The binder covers a largely hydrophobic helical stretch, and the loop that follows it, on a HIT domain-containing protein from Cyanobacteriota. The design is an 87-residue minibinder that meets this surface mainly with its first two helices. All structures and outcomes here come from computational prediction, not from measurement.

Target sequence: MAFIGGNESVLVSGCLACNVLAGKVKAPGGTIYEDDYWIVEHSLVPVLLSGYLIIKLKRHCENLADLTPQEAIALGPIIRKTCLALSRVMKPAKIHVCSWGEQVQHIHFHVIPRAWDMPVGNLQLLIYLRFKKLANQLSFGKWISAEAAAAVAAKVRHEIEHL

Starting binder sequence: MSKKEEIVIKMKKAFNKLKGEFPDPELLKELILFMAKYLQKLNDGNEEAKKILQDLADEIESGDYSREELEEKFDELMRKYLESEDQ

Backbone model:
Amino acid sequence: MAFIGGNESVLVSGCLACNVLAGKVKAPGGTIYEDDYWIVEHSLVPVLLSGYLIIKLKRHCENLADLTPQEAIALGPIIRKTCLALSRVMKPAKIHVCSWGEQVQHIHFHVIPRAWDMPVGNLQLLIYLRFKKLANQLSFGKWISAEAAAAVAAKVRHEIEHL
Amino acid sequence: MSKKEEIVIKMKKAFNKLKGEFPDPELLKELILFMAKYLQKLNDGNEEAKKILQDLADEIESGDYSREELEEKFDELMRKYLESEDQ
Repeated sequence: MAFIGGNESVLVSGCLACNVLAGKVKAPGGTIYEDDYWIVEHSLVPVLLSGYLIIKLKRHCENLADLTPQEAIALGPIIRKTCLALSRVMKPAKIHVCSWGEQVQHIHFHVIPRAWDMPVGNLQLLIYLRFKKLANQLSFGKWISAEAAAAVAAKVRHEIEHL
Repeated sequence: MSKKEEIVIKMKKAFNKLKGEFPDPELLKELILFMAKYLQKLNDGNEEAKKILQDLADEIESGDYSREELEEKFDELMRKYLESEDQ
């Protein structure tokens, strides 16, 4: 059973992010990196895109305005480490870091590696990702295997450990 | 049911689920153009079908259309794809 890294934060059972933190839901390849406040993992099965990583807050908190100063200070370094390691593993054309949070309110960031053959432009990339997800759900395209995602997670972990 | 018919059914389902996320006609146009390009990829090796699809995509890209007209263009795209000859 995985626990939030000893910070004694209360987990909310109705929150997917908290369930992953508690070990009730497993990310492919497990924890990539964590500090006192943030954890990096691969996105969950079914996997849309290899190397699509999530940086999530270890404390259940739903608004960025409610980050503590310490959490806010730690955010820059973990984003940088994650992007650097992901760049070395995937060699994408661009990495996008996005904060949304309408379905899962728990603070997290999407780390999206745009490959050289993927659409350029924010709208075109959004359309591509939305269509790919729906096409996969309709058995029209294919999900990335959990094994392939776990392999990428392991490579990113290795790169972070050797920064 | 033919492979093309299966693809058309799935494309129509995808379009109907996604079009509400793109209420602005220019955004809906971008969705349709993406789907046309995707359909062309499914027809690698069939230059007649790809040409038909590309011609309609060019028409859609160059024009100003209402949301309703764009939905009609999507239906036309699906019809022309289904009617295209196998090679």

The target helix presents Leu123, Gln124, Ile127, Tyr128, Arg130, Phe131, Leu134, Ala135 and Leu138, and the loop adds Phe140. Every residue named with a number above 100 is the target's, and the rest are the binder's. The starting design is the first lead.

The first step is E21R, in the binder's first helix, where Glu21 forms a salt bridge with the target's Arg130. Against the current lead, the predicted advantage in binding goes to the lead. Arg21 puts a positive charge beside Arg130, so repulsion probably replaces attraction. Glu21 stays.

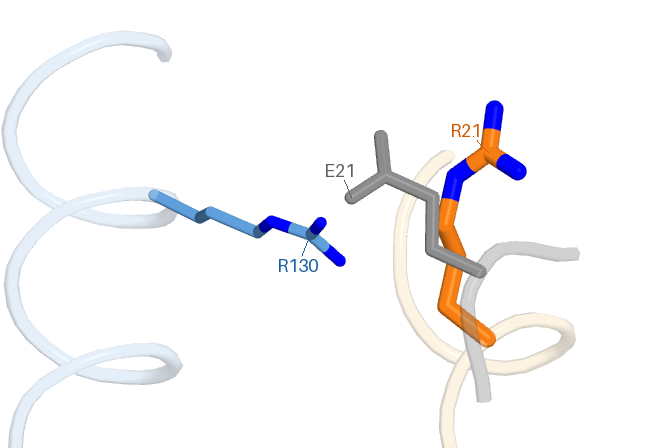
E21R beside the target's Arg130, with the old side chain in gray, the new one in orange and target residues in blue. Dashes in these pictures mark polar contacts in a single prediction; only those that persist from model to model count as bonds in the text.

Next comes L18E, also in the first helix, where Leu18 rests against the target's Arg130, Phe131 and Leu134. The modelled interaction loses strength against the current lead, and the substitution is dropped. Glu18 cannot be placed reliably, so its contacts are unknown. Burying a carboxylate against hydrophobic side chains plausibly costs more than nearby Arg130 can repay.

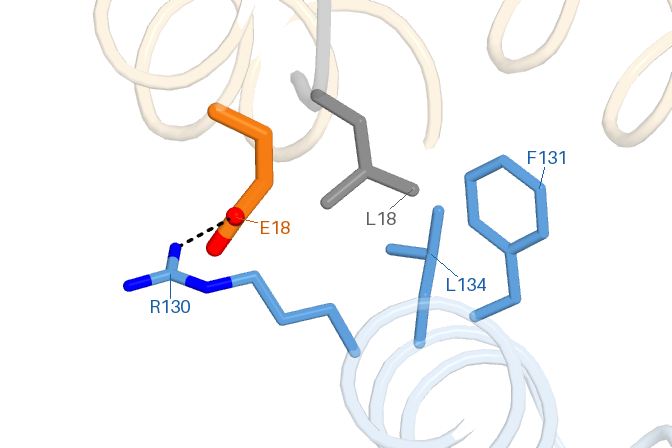
L18E with the target's Arg130, Phe131 and Leu134.

The following step pairs L18N, at the same leucine, with F22N, in the binder loop where Phe22 lies on the target's Ile127. I'd call the pair a heavy loser for predicted binding, and neither is kept. The position of both asparagines is uncertain. Small polar amides likely cover this hydrophobic surface poorly, though the loss cannot be divided between them.

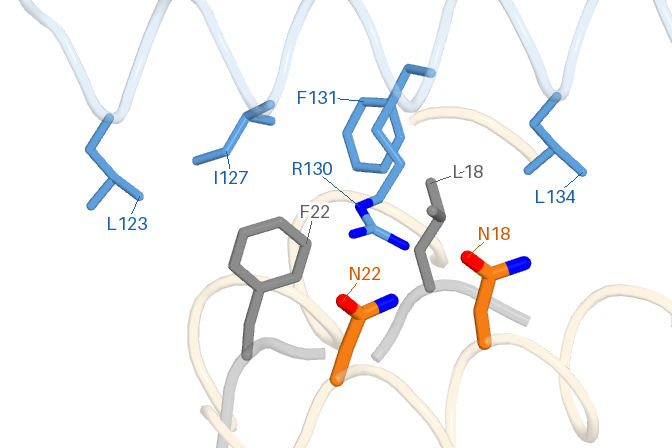
L18N and F22N with the target's Leu123, Ile127, Arg130, Phe131 and Leu134.

L27G removes a side chain in the binder's second helix that touches the target's Leu123. It yields a binder predicted to grip far more firmly, which becomes the current lead. Gly27 only grazes Leu123 and Ile127, while at the other end of the site the binder's Lys10 gains a hydrogen bond to the backbone of Leu138. Removing bulk may let the helices settle better, but the contacts alone do not explain so large a gain.

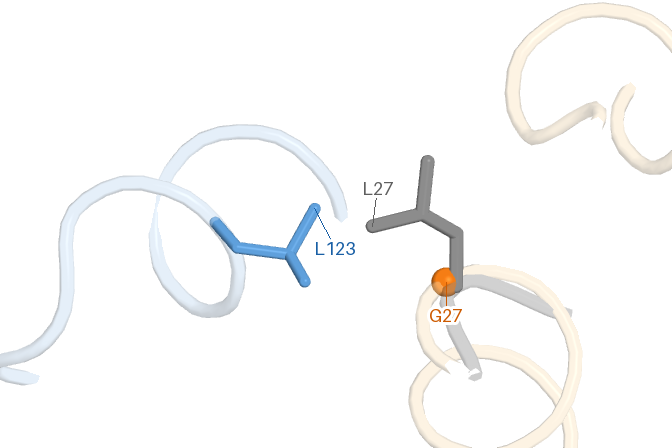
L27G next to the target's Leu123.

Y38L changes a second-helix tyrosine that touches the target's Phe131 and Phe140. Taken alone, this variant may well bind less tightly than the current lead in the model, so Tyr38 stays. Leu38 holds Phe131 but misses Phe140. The binder's Ile7 and Met11 also lose Phe140, and the Lys10 hydrogen bond goes, suggesting that the tyrosine's reach helps organize this end of the interface.

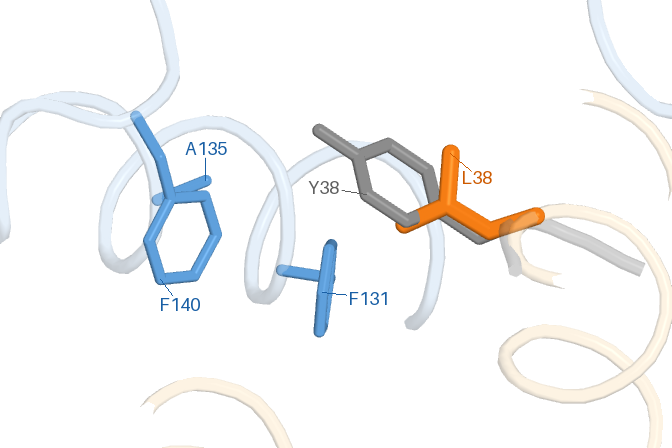
Y38L with the target's Phe131, Ala135 and Phe140.

A14V and F34I come together. In the first helix Ala14 touches the target's Phe131, and in the second Phe34 lies across Ile127, Tyr128 and Phe131. With both substitutions, the predicted association seems to improve, and the variant becomes the current lead. Val14 reaches Phe131, Leu134 and Phe140, while Ile34 keeps the phenylalanine's partners. Better filling around position 14 is a plausible reason, but neither substitution is tested alone.

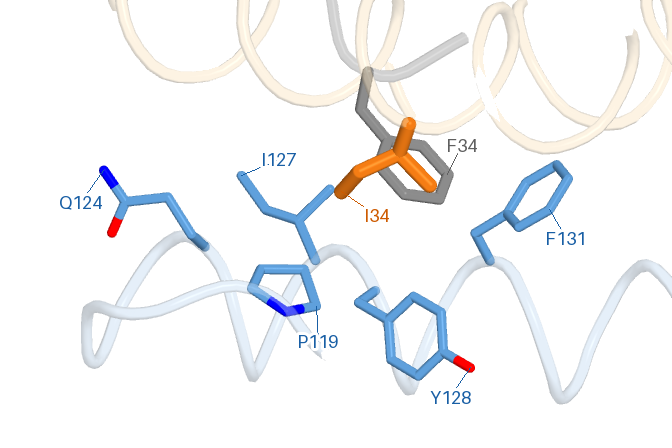
F34I with the target's Gln124, Ile127, Tyr128 and Phe131.

K13M and V14Q alter neighbors in the first helix: Lys13, which just brushes the target's Leu138, and the valine against Phe131, Leu134 and Phe140. Set against the current lead, the pair is at a large disadvantage in predicted binding and is discarded. Met13 remains peripheral. Gln14 adds Ala135 and Leu138 but loses Phe140, and its amide sits among nonpolar groups. That mismatch is the likelier cause, although the methionine cannot be excluded.

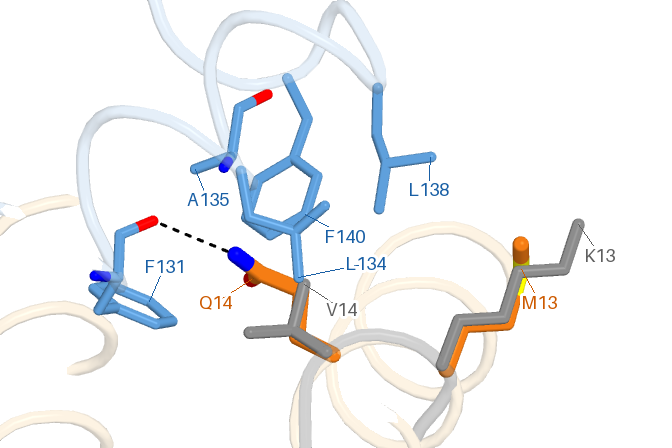
V14Q and K13M with the target's Phe131, Leu134, Ala135, Leu138 and Phe140.

L18A shortens the binder leucine that covers the target's Arg130, Phe131 and Leu134. The computed interaction is weaker than the current lead's, so Leu18 remains. Ala18 makes only glancing contact with Leu134, and Lys10 loses its hold on Leu138. Since alanine adds no charge or polarity, the position seems to need bulk as well as hydrophobicity.

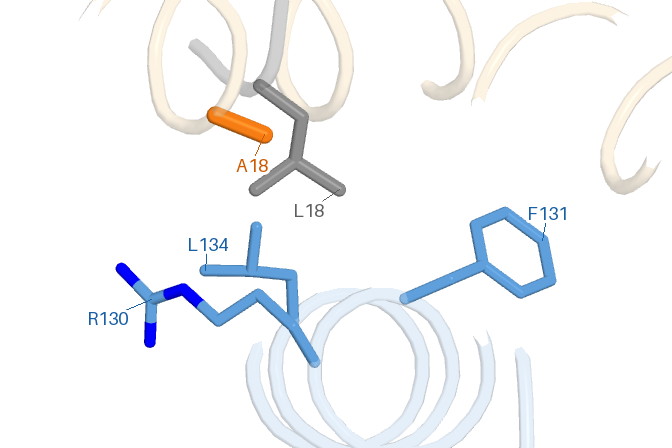
L18A with the target's Arg130, Phe131 and Leu134.

The next step combines V14I and I34Y. Val14 touches the target's Phe131, Leu134 and Phe140, and Ile34 touches Ile127, Tyr128 and Phe131. I'd call this pair a winner for predicted binding, and it becomes the current lead. Ile14 keeps the valine's partners and adds Ala135 and Leu138, Tyr34 keeps the isoleucine's, and the binder's Leu42 returns to Phe140. Fuller nonpolar packing at position 14 may be responsible, though the tyrosine could contribute too.

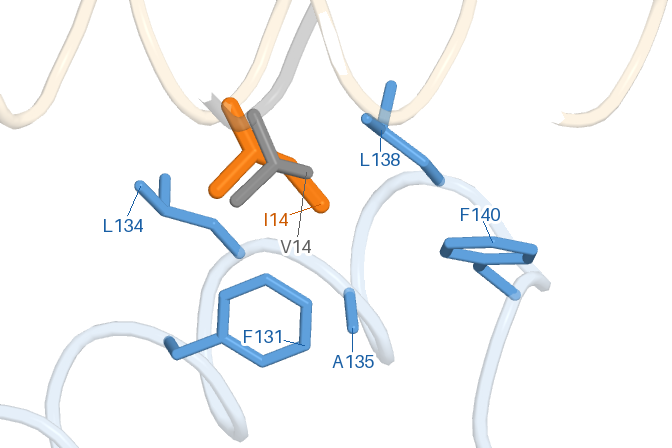
V14I with the target's Phe131, Leu134, Ala135, Leu138 and Phe140.

I14P replaces that isoleucine, alongside F22L at the loop phenylalanine that now touches the target's Leu123 and Ile127. Together they yield a binder expected to grip far less firmly than the current lead, and both are rejected. Pro14 retains only Phe131 and Leu134, and Leu22 only Ile127. Proline also lacks the backbone NH that a helix needs, so distortion may add to the lost packing.

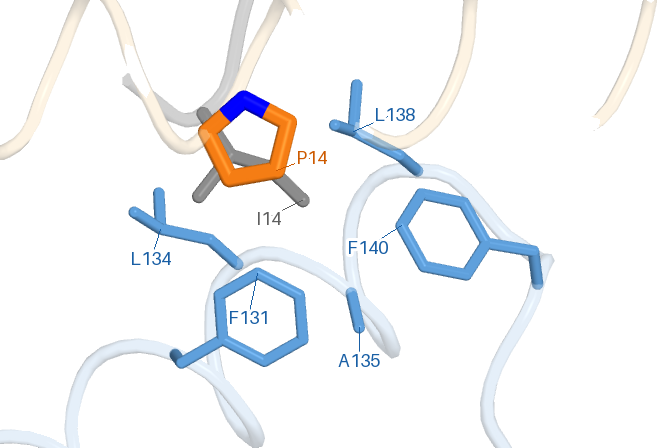
I14P with the target's Phe131, Leu134, Ala135, Leu138 and Phe140.

L31R and Y38F both fall in the second helix, where Leu31 touches the target's Ile127 and Tyr38 touches Phe131 and Phe140. On the prediction, this variant may well bind far less tightly, and the current lead stands. Both new residues keep those partners, but the binder's Leu18 loses Arg130 and Phe131, and the Lys10 hydrogen bond disappears. A charge against Ile127 is a reasonable suspect, yet the missing tyrosine hydroxyl may matter too.

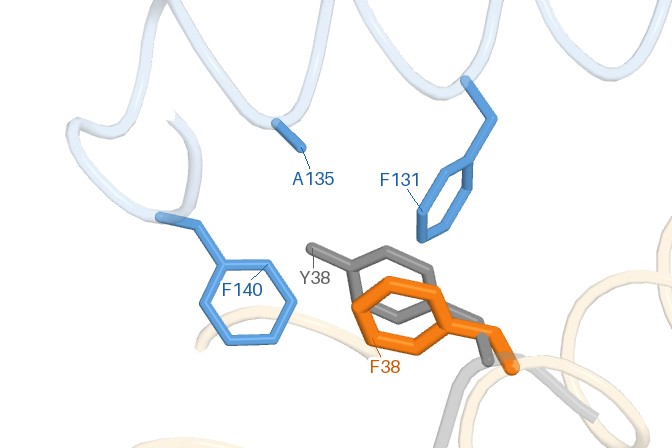
Y38F with the target's Phe131, Ala135 and Phe140.

I7Y changes a first-helix isoleucine on the target's Phe140, while Y34L changes the tyrosine across Ile127, Tyr128 and Phe131. With these substitutions, the modelled association seems to hold, and the current lead is retained. Tyr7 and Leu34 touch the same residues as their predecessors. Both positions appear to accept aromatic or aliphatic bulk, unless opposing effects cancel.

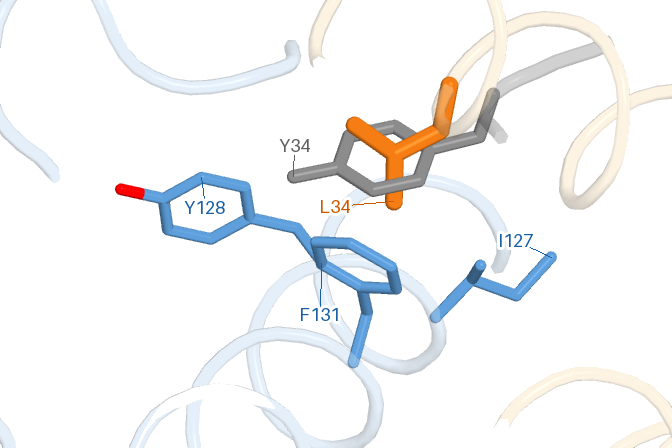
Y34L with the target's Ile127, Tyr128 and Phe131.

L18G and E21R act on the binder leucine over the target's Arg130, Phe131 and Leu134 and on the glutamate paired with Arg130. Versus the current lead, predicted binding favors the lead by a wide margin, so neither is adopted. Gly18 scarcely reaches Leu134, and Arg21 again faces a like charge. Lost packing and repulsion probably compound, in keeping with the earlier single substitutions at these positions.

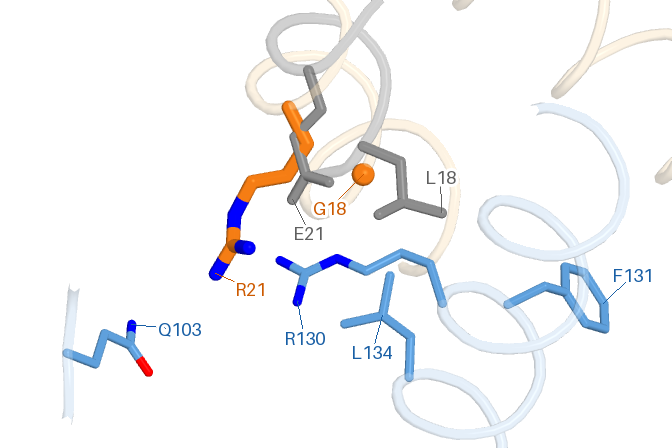
L18G and E21R with the target's Arg130, Phe131 and Leu134.

L31I reshapes the binder leucine that sits on the target's Ile127. The predicted interaction keeps about the strength of the current lead, which stays in place. Ile31 still touches Ile127. Elsewhere, the binder's Glu30 gains a hydrogen bond to Gln124, while Tyr34 loses Ile127 and Leu42 loses Phe140. A hydrophobic side chain of the same size seems to serve equally well.

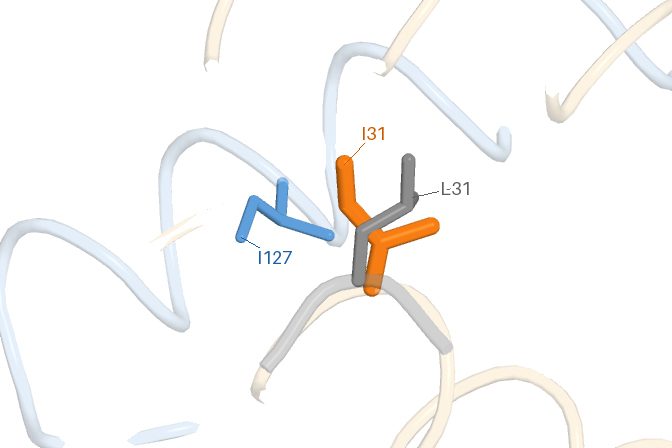
L31I next to the target's Ile127.

L31A and Y38D replace the same leucine on Ile127 and the tyrosine spanning the target's Phe131 and Phe140. I'd call the combination a loser for computed binding, and it is not carried forward. Ala31 hardly reaches Ile127, and Asp38 touches Phe131 but not Phe140. Reduced hydrophobic cover and a charge beside an aromatic ring could each contribute.

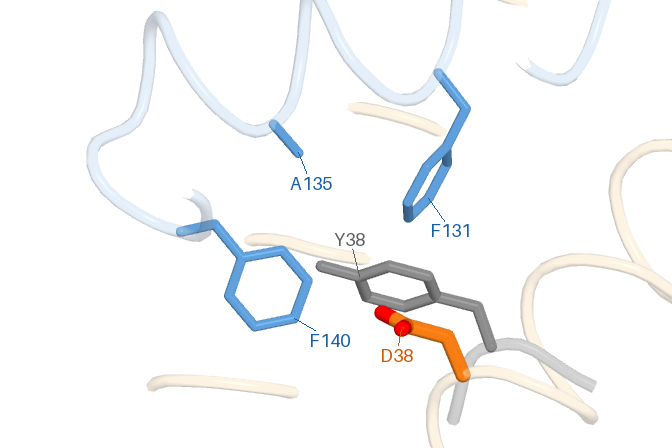
Y38D with the target's Phe131, Ala135 and Phe140.

I7V and M11Q sit in the first helix, where Ile7 touches the target's Phe140 and Met11 touches Phe131 and Phe140. They yield a binder predicted to grip less firmly, so the current lead stands. Val7 keeps Phe140, but Gln11 loses it, as do the binder's Tyr38 and Leu42, and the Lys10 hydrogen bond breaks. The smaller and more polar pair probably loosens the packing around that ring.

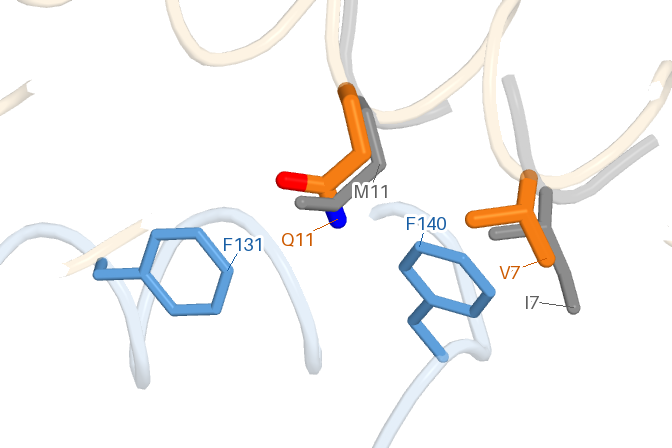
M11Q and I7V with the target's Phe131 and Phe140.

The best design overall is the lead formed by V14I and I34Y, which differs from the start by A14I, L27G and F34Y. Its interface is modelled with confidence, and its predicted binding is far better than the starting design's.

Final binder sequence: MSKKEEIVIKMKKIFNKLKGEFPDPEGLKELILYMAKYLQKLNDGNEEAKKILQDLADEIESGDYSREELEEKFDELMRKYLESEDQ

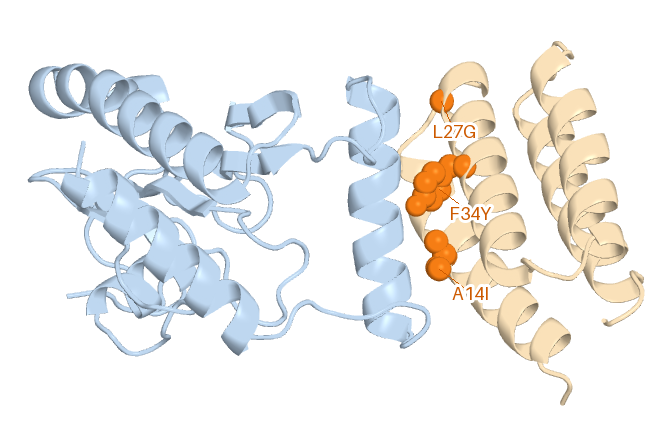
The final complex, with the target in pale blue, the binder in pale orange and the side chains that differ from the start as orange spheres.

The predictions favor continuous hydrophobic cover from the target's Ile127 through Phe131 and Leu134 to Phe140. In the binder's first helix, that means a branched nonpolar residue at position 14, with isoleucine in the best design, and leucine at 18. Ile7, Met11, Tyr38 and Leu42 enclose Phe140, and Phe22 and a leucine or isoleucine at 31 cover Ile127. Position 34 appears to take various large hydrophobic side chains.

At the edges, the predictions favor glutamate at 21 opposite Arg130 and glycine over leucine at 27. The hydrogen bond from Lys10 to the Leu138 backbone accompanies the improved leads, though it is never tested directly. They argue against a positive charge at 21, a small or polar residue at 18, and shortening Tyr38. On the evidence of paired substitutions only, they also disfavor proline at 14 and polar or charged side chains at 11, 14, 22 and 31.